Reshaping a minibinder for a TNase-like protein

The target is a TNase-like domain-containing protein from unclassified candidate division NC10: MTWAGPAKAAKPAPQATPEPNSPTIISLDLTETLVWGTVRAVLDGTNLVVVTPEITRFDIRLLGIEPPELPRQGRAGTKPTEGQPFGPEAATYVRDLLVDKQVRLEPYGKDRSGRTLAVVWLGDINVNLTLVKEGLAWVSQSVAVPKVRAELEVAERQAQVGKYGLWALPNPEPPWEFRKRHRLPSE

The starting design is a 63-residue minibinder: MAPDVKHLTDDELIELVETSDDPYVRAAALPELRRRGNLTPPEYRRLADIFGAAYEAWKARQQ

The predicted pose of the binder on its target:
């Protein structure tokens, strides 16, 4: 039995061209063929390795969210950096949920490292949104997709009210502030 | 890596949040209780407050 690849749309719709007077949104029709794959690794709460039926490896970053930081090894002559609380728990949550599962990718371009920025779906479960609802990720400061940002912000407020995950901490520090204090690279 | 707590009962997880000296064990138990969904919001919130207080006490000892 051949692999059923990600949705082979029966008949493709005509491509939309970007409107000249609007902010440019990444066209989805060139990236929609990379829709389905199997999660083979979870590197942290938001970075995944997905392998397609064609055995192509893609590095995925979950759009619009940032996990608490994991511990990092020190460079030569420096001490290791302690992570933030719930960093390992976010990674374990995603690993338990997704490893060896088929997911659908909703792509939104690439980051500076070449990782595909995506909303990731396990069936009807929006994984990005779920992590925020559970207090296992922060909404990123620079979500460029307004609908995605709005949904994530509602979920974040709900997690804060419920004290879920990292919101059980009295003074939670966002990962971008943590990275500044430790002189770590932006992501 | 987060400790594996998925094999524990709800009562065992609650005990870990309330009494463990290891902040990583506490941090693993609390989201698992949330994931299971068996606690009422006030019951969960009580444990979250215990977690937060315990984390701050632990952090102060690391100085």
């Amino acid at each position: 039995m051949t692999w059923a690849g990600p949705a082979k749309a029966a008949k493709p719709a005509p491509q939309a061209t970007p409107e000249p007077n609007s902010p440019t949104i990444i066209s989805l029709d060139l990236t929609e063929t990379l829709v389905w794959g199997t999660v083979r690794a979870v590197l942290d709460g938001t970075n995944l390795v997905v392998v397609t039926p064609e055995i192509t490896r893609f590095d995925i970053r979950l759009l619009g969210i940032e996990p608490p930081e994991l511990p990092r090894q020190g460079r030569a002559g420096t001490k290791p950096t302690e992570g933030q609380p719930f960093g390992p728990e976010a990674a374990t949550y995603v690993r338990d949920l997704l490893v060896d599962k088929q997911v659908r990718l909703e792509p939104y371009g690439k980051d500076r490292s070449g990782r595909t920025l995506a909303v990731v779906w396990l069936g009807d479960i929006n994984v990005n949104l779920t992590l925020v609802k559970e207090g296992l990720a922060w909404v990123s400061q620079s979500v460029a997709v307004p609908k995605v940002r709005a949904e994530l912000e509602v979920a974040e407020r709900q997690a804060q009210v419920g004290k879920y995950g990292l919101w059980a901490l009295p003074n939670p520090e966002p990962p971008w502030e943590f990275r500044k204090r430790h002189r770590l690279p932006s992501e | 890596m987060a400790p594996d707590v998925k094999h524990l009962t709800d009562d065992e997880l609650i005990e870990l949040v309330e009494t463990s000296d290891d902040p990583y064990v506490r941090a693993a138990a609390l989201p698992e209780l949330r994931r299971r969904g068996n606690l009422t919001p006030p019951e969960y919130r009580r444990l979250a407050d215990i977690f937060g207080a315990a984390y701050e006490a632990w952090k102060a000892r690391q100085q």

The binder rests mainly its second and third helices on the target. There, the target's Pro85, Phe86, Ala168 and Leu169 offer a nonpolar patch, accompanied by Tyr164 and the charged Glu89, Glu134 and Lys163. Each step makes substitutions in the running best, initially the starting design. All structures and binding effects are computed estimates that await experimental confirmation.

Step 1 is Y44P/A48G, in the third helix. Binder Tyr44 hydrogen-bonds to the target backbone at Lys163 and Gly165 and lies against Lys163 and Tyr164, while binder Ala48 meets target Lys163 and Ala168. True or false: this variant is predicted to bind better than the running best.

Prediction: False, it is expected to do far worse, and no reliable bound arrangement emerges. Proline removes the hydrogen-bonding side chain, and both substitutions may destabilize the helix.

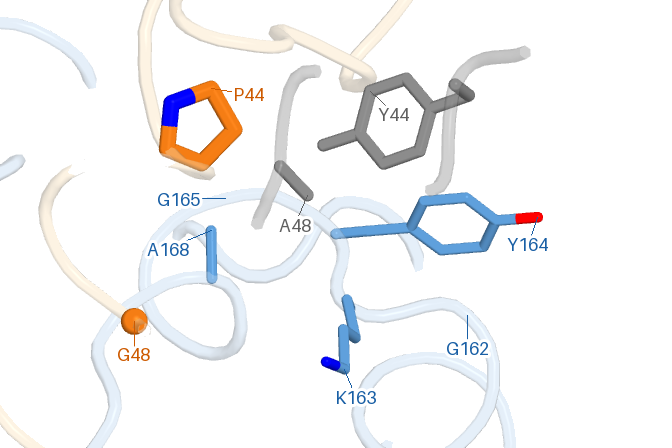
Y44P/A48G is overlaid on the earlier pose, with old side chains gray, new ones orange, and target residues including Lys163, Tyr164 and Ala168 blue. The close-ups each come from a single predicted structure, whose polar contacts are dashed; a bond that most other predictions lack is treated as absent in the text.

Step 2 is K6N/L30K. The binder's loop residue Lys6 only grazes target Asp96, as its second-helix Leu30 does target Ala168. Does this variant retain less predicted affinity than the running best?

Prediction: Yes, far less, and its placement becomes uncertain. Such faint contacts do not explain the loss; perhaps Leu30 supports the binder's own core, where a charge would be costly.

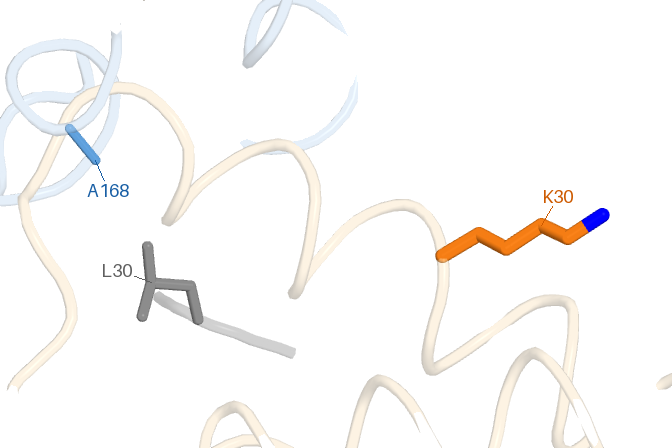
L30K is overlaid on the earlier pose near target Ala168.

Step 3 is A2L/R35K. Binder Ala2, in a loop, rests on target Pro88 and Glu89, while binder Arg35, in the second helix, has no lasting target contact. Is this variant predicted to be affinity-enhancing, affinity-reducing or neutral?

Prediction: Affinity-enhancing, and both substitutions carry forward. Leu2 lets go of the target, but Lys35 meets target Tyr93 and forms a salt bridge with Asp96. Binder Tyr24 and Pro31 also gain contacts, with target Pro85 and Glu89 respectively. The new charge pair may help, though neither substitution is tested alone.

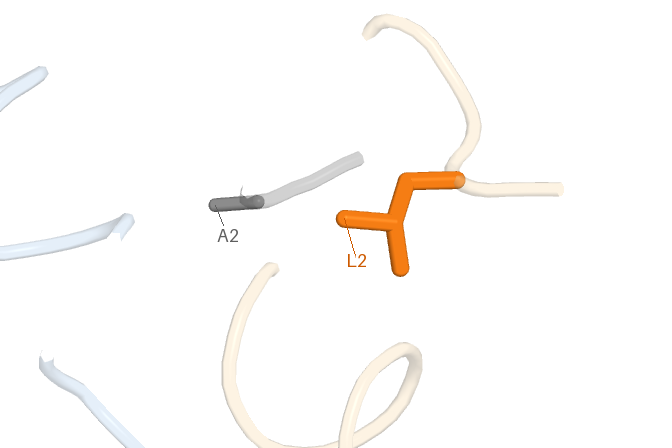
A2L is shown in the new pose, with no target residue near enough to draw.

Step 4 is R34V/A48L/Y55F. Binder Arg34 forms a salt bridge with target Glu134 and leans on Tyr164. Binder Ala48 meets target Lys163 and Ala168, and binder Tyr55 covers target Pro85 and Leu169. Is predicted binding better, worse or the same compared with the running best?

Prediction: Far worse, with no dependable model of the complex. Valine cannot keep the salt bridge and leucine may crowd the space at 48, but the individual costs are unknown.

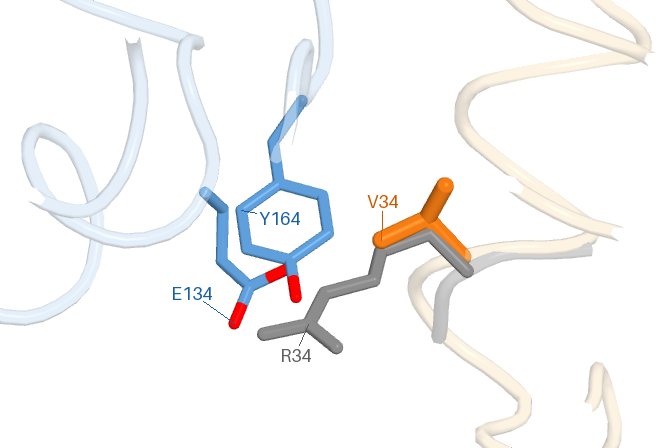
R34V is overlaid on the earlier pose beside target Glu134 and Tyr164.

Step 5 is E56F. Binder Glu56, in the third helix, lies against target Pro170. True or false: this variant is predicted to outperform the running best.

Prediction: False, it is expected to underperform by a wide margin. Phe56 still touches Pro170, and binder Arg34 picks up target Trp3, but binder Tyr24 and Tyr44 lose their packing against target Pro85 and Lys163 respectively. Exchanging a charge for a bulky ring may shift how the binder sits.

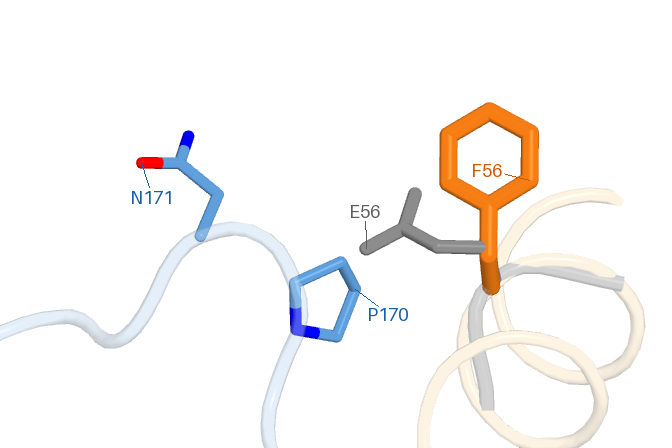
E56F is shown with target Pro170 and Asn171.

Step 6 is Y24W. Binder Tyr24, in the second helix, touches target Pro85. Does this variant retain less predicted affinity than the running best?

Prediction: No, it holds more, and Y24W is kept. Trp24 spreads along the target loop at Glu82, Gly83, Gln84 and Pro85. An aromatic face probably suits this proline-bearing stretch, though ring size need not be the reason for the gain.

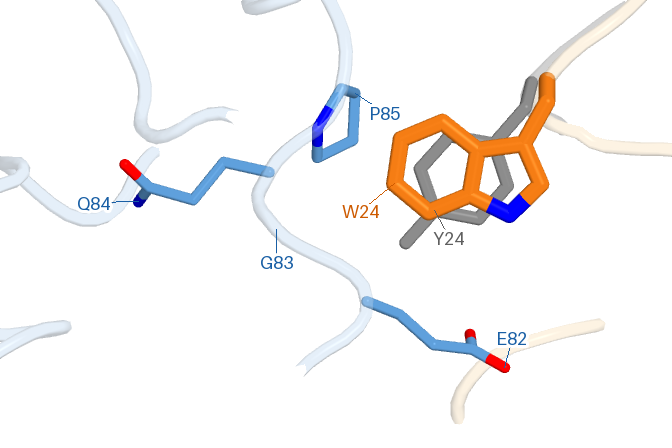
Y24W is shown with target Glu82, Gly83, Gln84 and Pro85.

Step 7 is R34F/A48W. Binder Arg34 pairs with target Glu134 and touches Tyr164, while binder Ala48 sits against target Lys163 and Ala168. Should the predicted effect be classed as affinity-enhancing, affinity-reducing or neutral?

Prediction: Strongly affinity-reducing, and the binder cannot be placed with confidence. Tryptophan is probably too large for alanine's niche, and phenylalanine offers Glu134 no opposite charge.

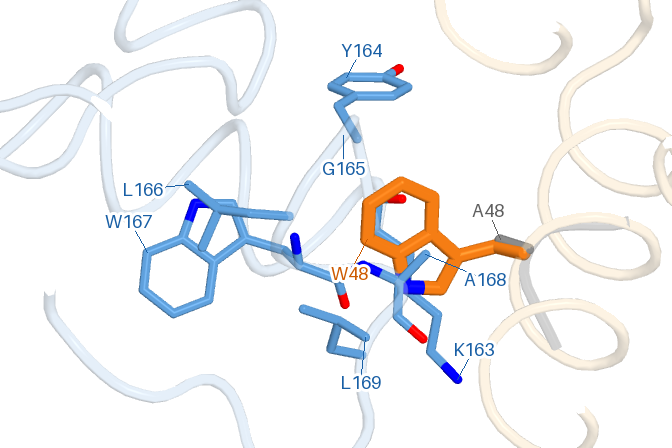
A48W is overlaid on the earlier pose beside target Lys163 through Leu169.

Step 8 is A27N/R34Y/A48L. Binder Ala27 lies on target Phe86, binder Arg34 engages target Glu134 and Tyr164, and binder Ala48 meets target Lys163 and Ala168. Is this variant expected to bind better than, worse than or the same as the running best?

Prediction: Much worse, again without a trustworthy bound structure. A polar amide against Phe86, a lost salt bridge and crowding at 48 could each contribute.

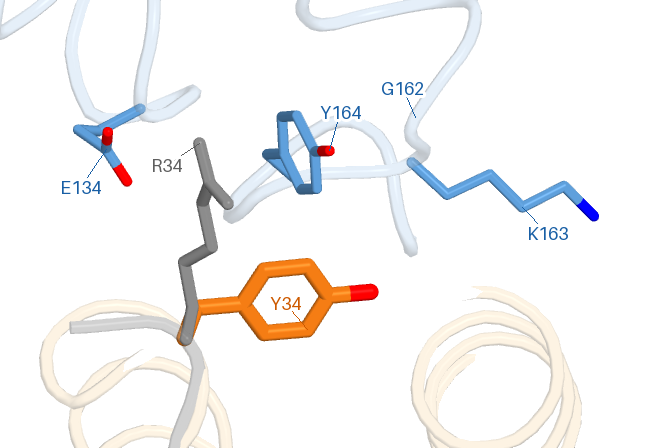
R34Y is overlaid on the earlier pose near target Glu134, Lys163 and Tyr164.

Step 9 is L2A/A29S/P31F. Binder Leu2 and Ala29 make no consistent target contact, while binder Pro31, in the second helix, touches target Phe86 and Glu89. True or false: this variant is predicted to outperform the running best.

Prediction: True, and all three substitutions carry forward. Phe31 keeps proline's partners and adds target Tyr93 and Leu136. Ala2 regains target Pro88 and Glu89, and Ser29 stays unengaged. Binder Arg34 loses its packing against target Glu134 but keeps the salt bridge. Broader contact, a helix relieved of proline or the restored alanine could account for the gain.

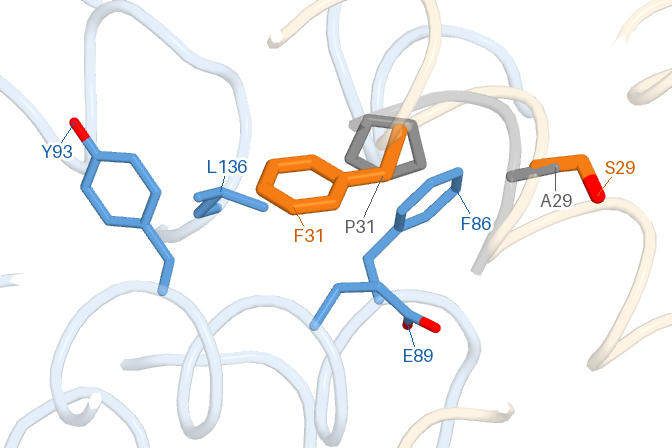
P31F and A29S are shown with target Phe86, Glu89, Tyr93 and Leu136.

Step 10 is F31W. Binder Phe31 touches target Phe86, Glu89, Tyr93 and Leu136. Does this variant retain less predicted affinity than the running best?

Prediction: No, it retains about the same, so Phe31 stays. Trp31 keeps those contacts and reaches target Glu134, which suggests room for a larger ring but little benefit from it.

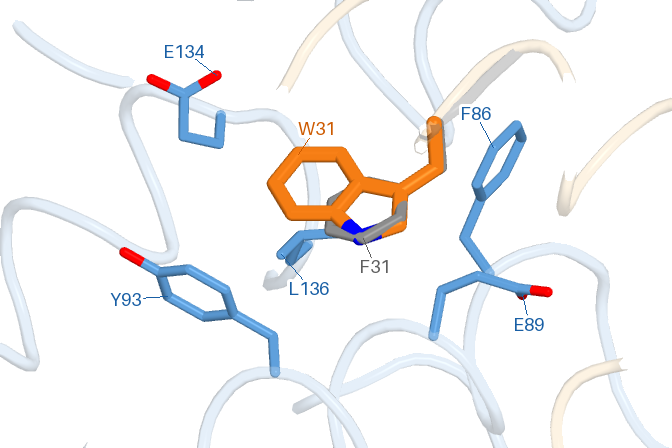
F31W is shown with target Phe86, Glu89, Tyr93, Glu134 and Leu136.

Step 11 is A2S/W24F. Binder Ala2 rests on target Pro88 and Glu89, and binder Trp24 now lies against target Gln84 and Pro85. Is the computed effect affinity-enhancing, affinity-reducing or neutral?

Prediction: Roughly neutral, and neither is kept. Ser2 adds a hydrogen bond to target Glu89, Phe24 touches target Glu82, Gln84 and Pro85, and binder Lys35 recovers a lapsed salt bridge with target Asp96. A smaller ring may suffice at 24, unless the substitutions offset each other.

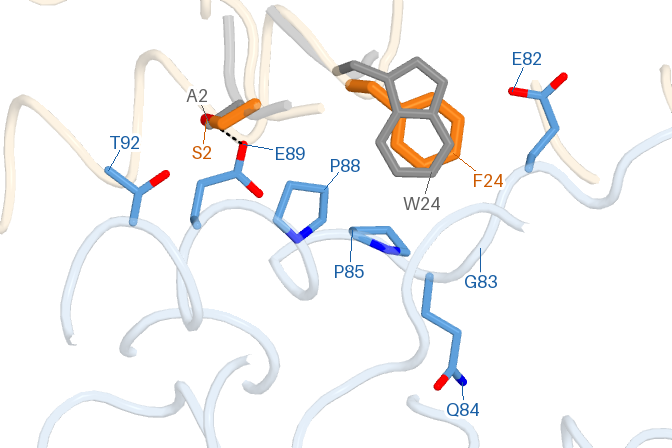
W24F and A2S are shown with target residues including Gln84, Pro85, Pro88 and Glu89.

Step 12 is A28W. Binder Ala28, in the second helix, only brushes target Glu89. Is predicted binding better, worse or the same compared with the running best?

Prediction: About the same, so Ala28 stays. Trp28 contacts target Pro88, Glu89 and Thr92, with a backbone hydrogen bond to Glu89. Binder Lys35 pairs with target Asp96, and binder Asp49 settles against target Lys163. However, binder Ala2 loses Pro88 and Glu89, so tryptophan may merely take over surface that is already covered.

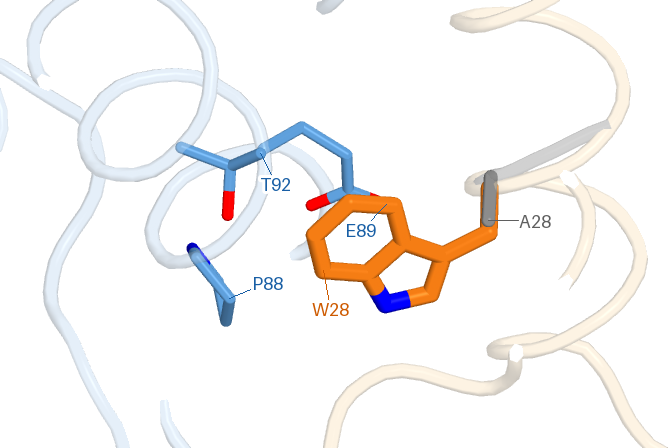
A28W is shown with target Pro88, Glu89 and Thr92.

Step 13 is W58M. Binder Trp58, in the third helix, leans on target Glu82. True or false: this variant is predicted to outperform the running best.

Prediction: False, the two roughly tie, and Trp58 stays. Met58 has no persistent target contact, while binder Trp24 gains target Gly83 and Pro88. The Glu82 contact seems either minor or replaceable.

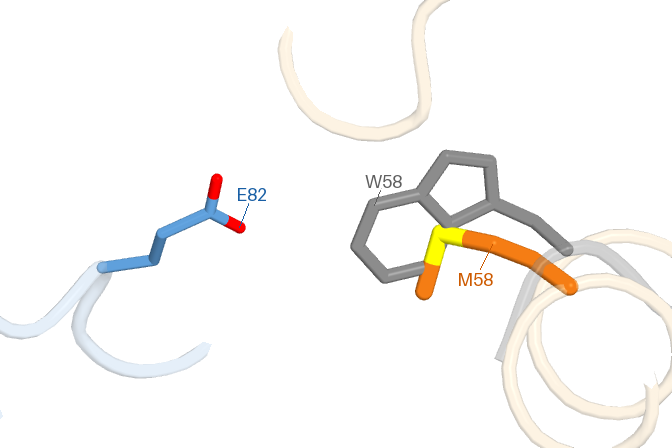
W58M is shown with target Glu82.

Step 14 is R34I/R45L/F51Y. Binder Arg34 pairs with target Glu134 and touches Tyr164, binder Arg45 skims target Val161 and Gly162, and binder Phe51 covers target Phe86, Ala168 and Leu169. Does this variant retain less predicted affinity than the running best?

Prediction: Yes, it retains less. Ile34 keeps Tyr164 but loses the salt bridge, Leu45 meets target Lys163, and Tyr51 keeps phenylalanine's partners. The missing charge pair is a plausible cause, as is a hydroxyl placed in a nonpolar patch.

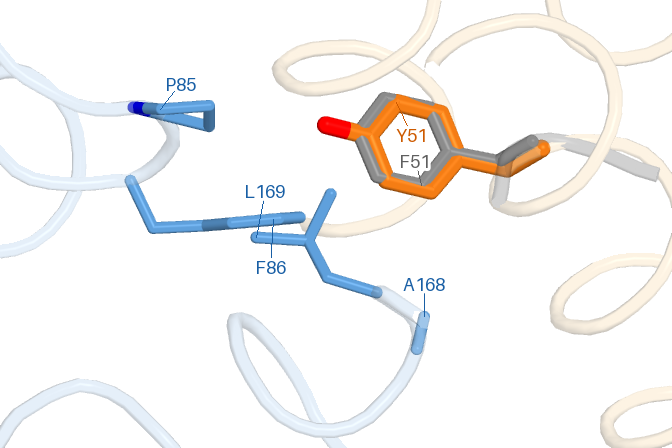
F51Y is shown with target Pro85, Phe86, Ala168 and Leu169.

Step 15 is A27Y/R34V/Y44F. Binder Ala27 lies on target Phe86, and binder Arg34 engages target Glu134 and Tyr164. Binder Tyr44 touches target Lys163 and Tyr164 and hydrogen-bonds to the backbone of Lys163 and Gly165. Is this variant predicted to be affinity-enhancing, affinity-reducing or neutral?

Prediction: Sharply affinity-reducing, with no reliable binding arrangement. The variant gives up both the charge at 34 and the hydroxyl at 44, and Tyr27 may collide with Phe86; any of these could matter.

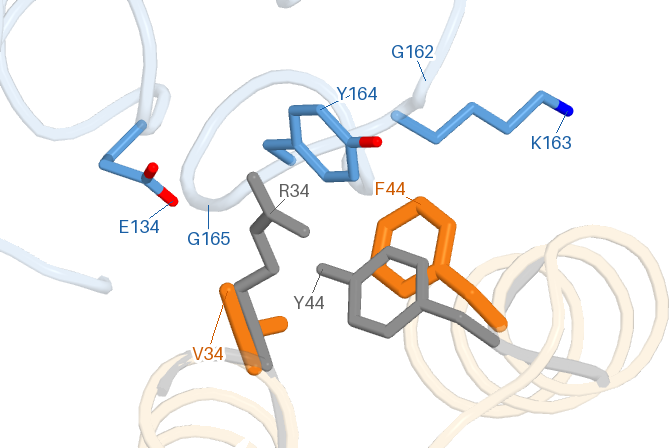
Y44F and R34V are overlaid on the earlier pose near target Glu134 and Gly162 through Gly165.

Step 16 is F31D. Binder Phe31 sits among target Phe86, Glu89, Tyr93 and Leu136. Is predicted binding better, worse or the same compared with the running best?

Prediction: About the same, and Phe31 stays. Asp31 keeps only Phe86 and Glu89. Binder Arg34 and Arg45 gain packing against target Glu134 and Gly162 respectively, while binder Tyr44 loses its hydrogen bond and packing with target Lys163. The contacts do not readily explain the tie, which suggests that step 9 owes less to the aromatic ring than to removing proline or to the accompanying substitutions.

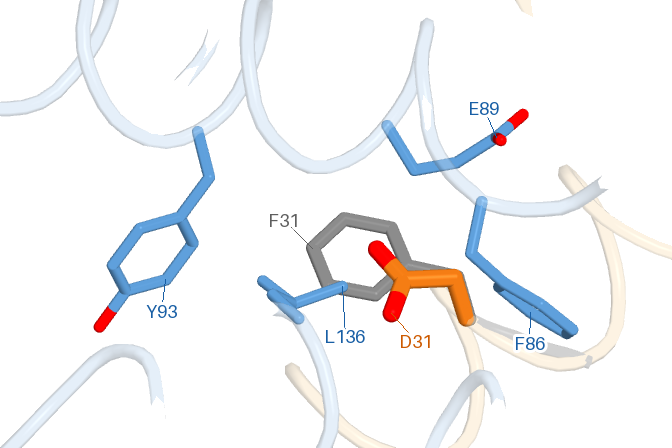
F31D is shown with target Phe86, Glu89, Tyr93 and Leu136.

The overall best comes from step 9 and carries Y24W/A29S/P31F/R35K. Its interface is confidently modelled, and it is predicted to bind far better than the start: MAPDVKHLTDDELIELVETSDDPWVRAASLFELRKRGNLTPPEYRRLADIFGAAYEAWKARQQ

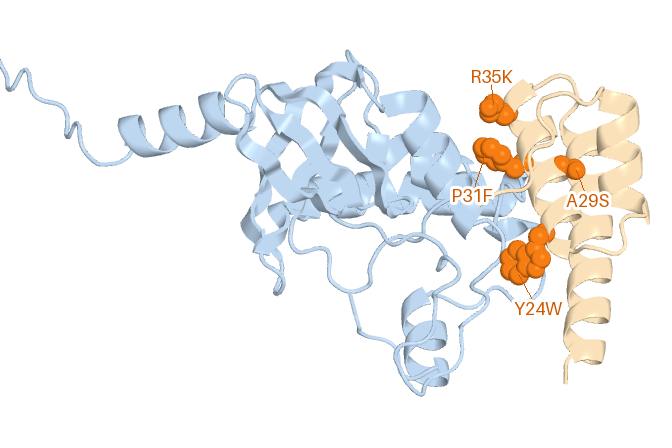
The final complex shows the target in pale blue and the binder in pale orange, with side chains that differ from the start as orange spheres.

What does this target want from a binder? The predictions favor nonpolar cover for target Pro85, Phe86, Ala168 and Leu169, supplied by small binder residues Ala27 and Ala48 and aromatic Phe51 and Tyr55. They favor tryptophan over tyrosine at binder position 24, where phenylalanine may also serve. The best designs keep binder Arg34 paired with target Glu134, binder Asp49 with target Lys163, and binder Tyr44 hydrogen-bonded to the target backbone. Binder position 31 is permissive, accepting phenylalanine, tryptophan or aspartate.

The predictions disfavor phenylalanine in place of binder Glu56. They also disfavor every variant that replaces binder Arg34, Tyr44, Ala27 or Ala48, and the one that puts a charge at Leu30, although these substitutions appear only in combination. Extra contacts alone do not ensure better predicted binding.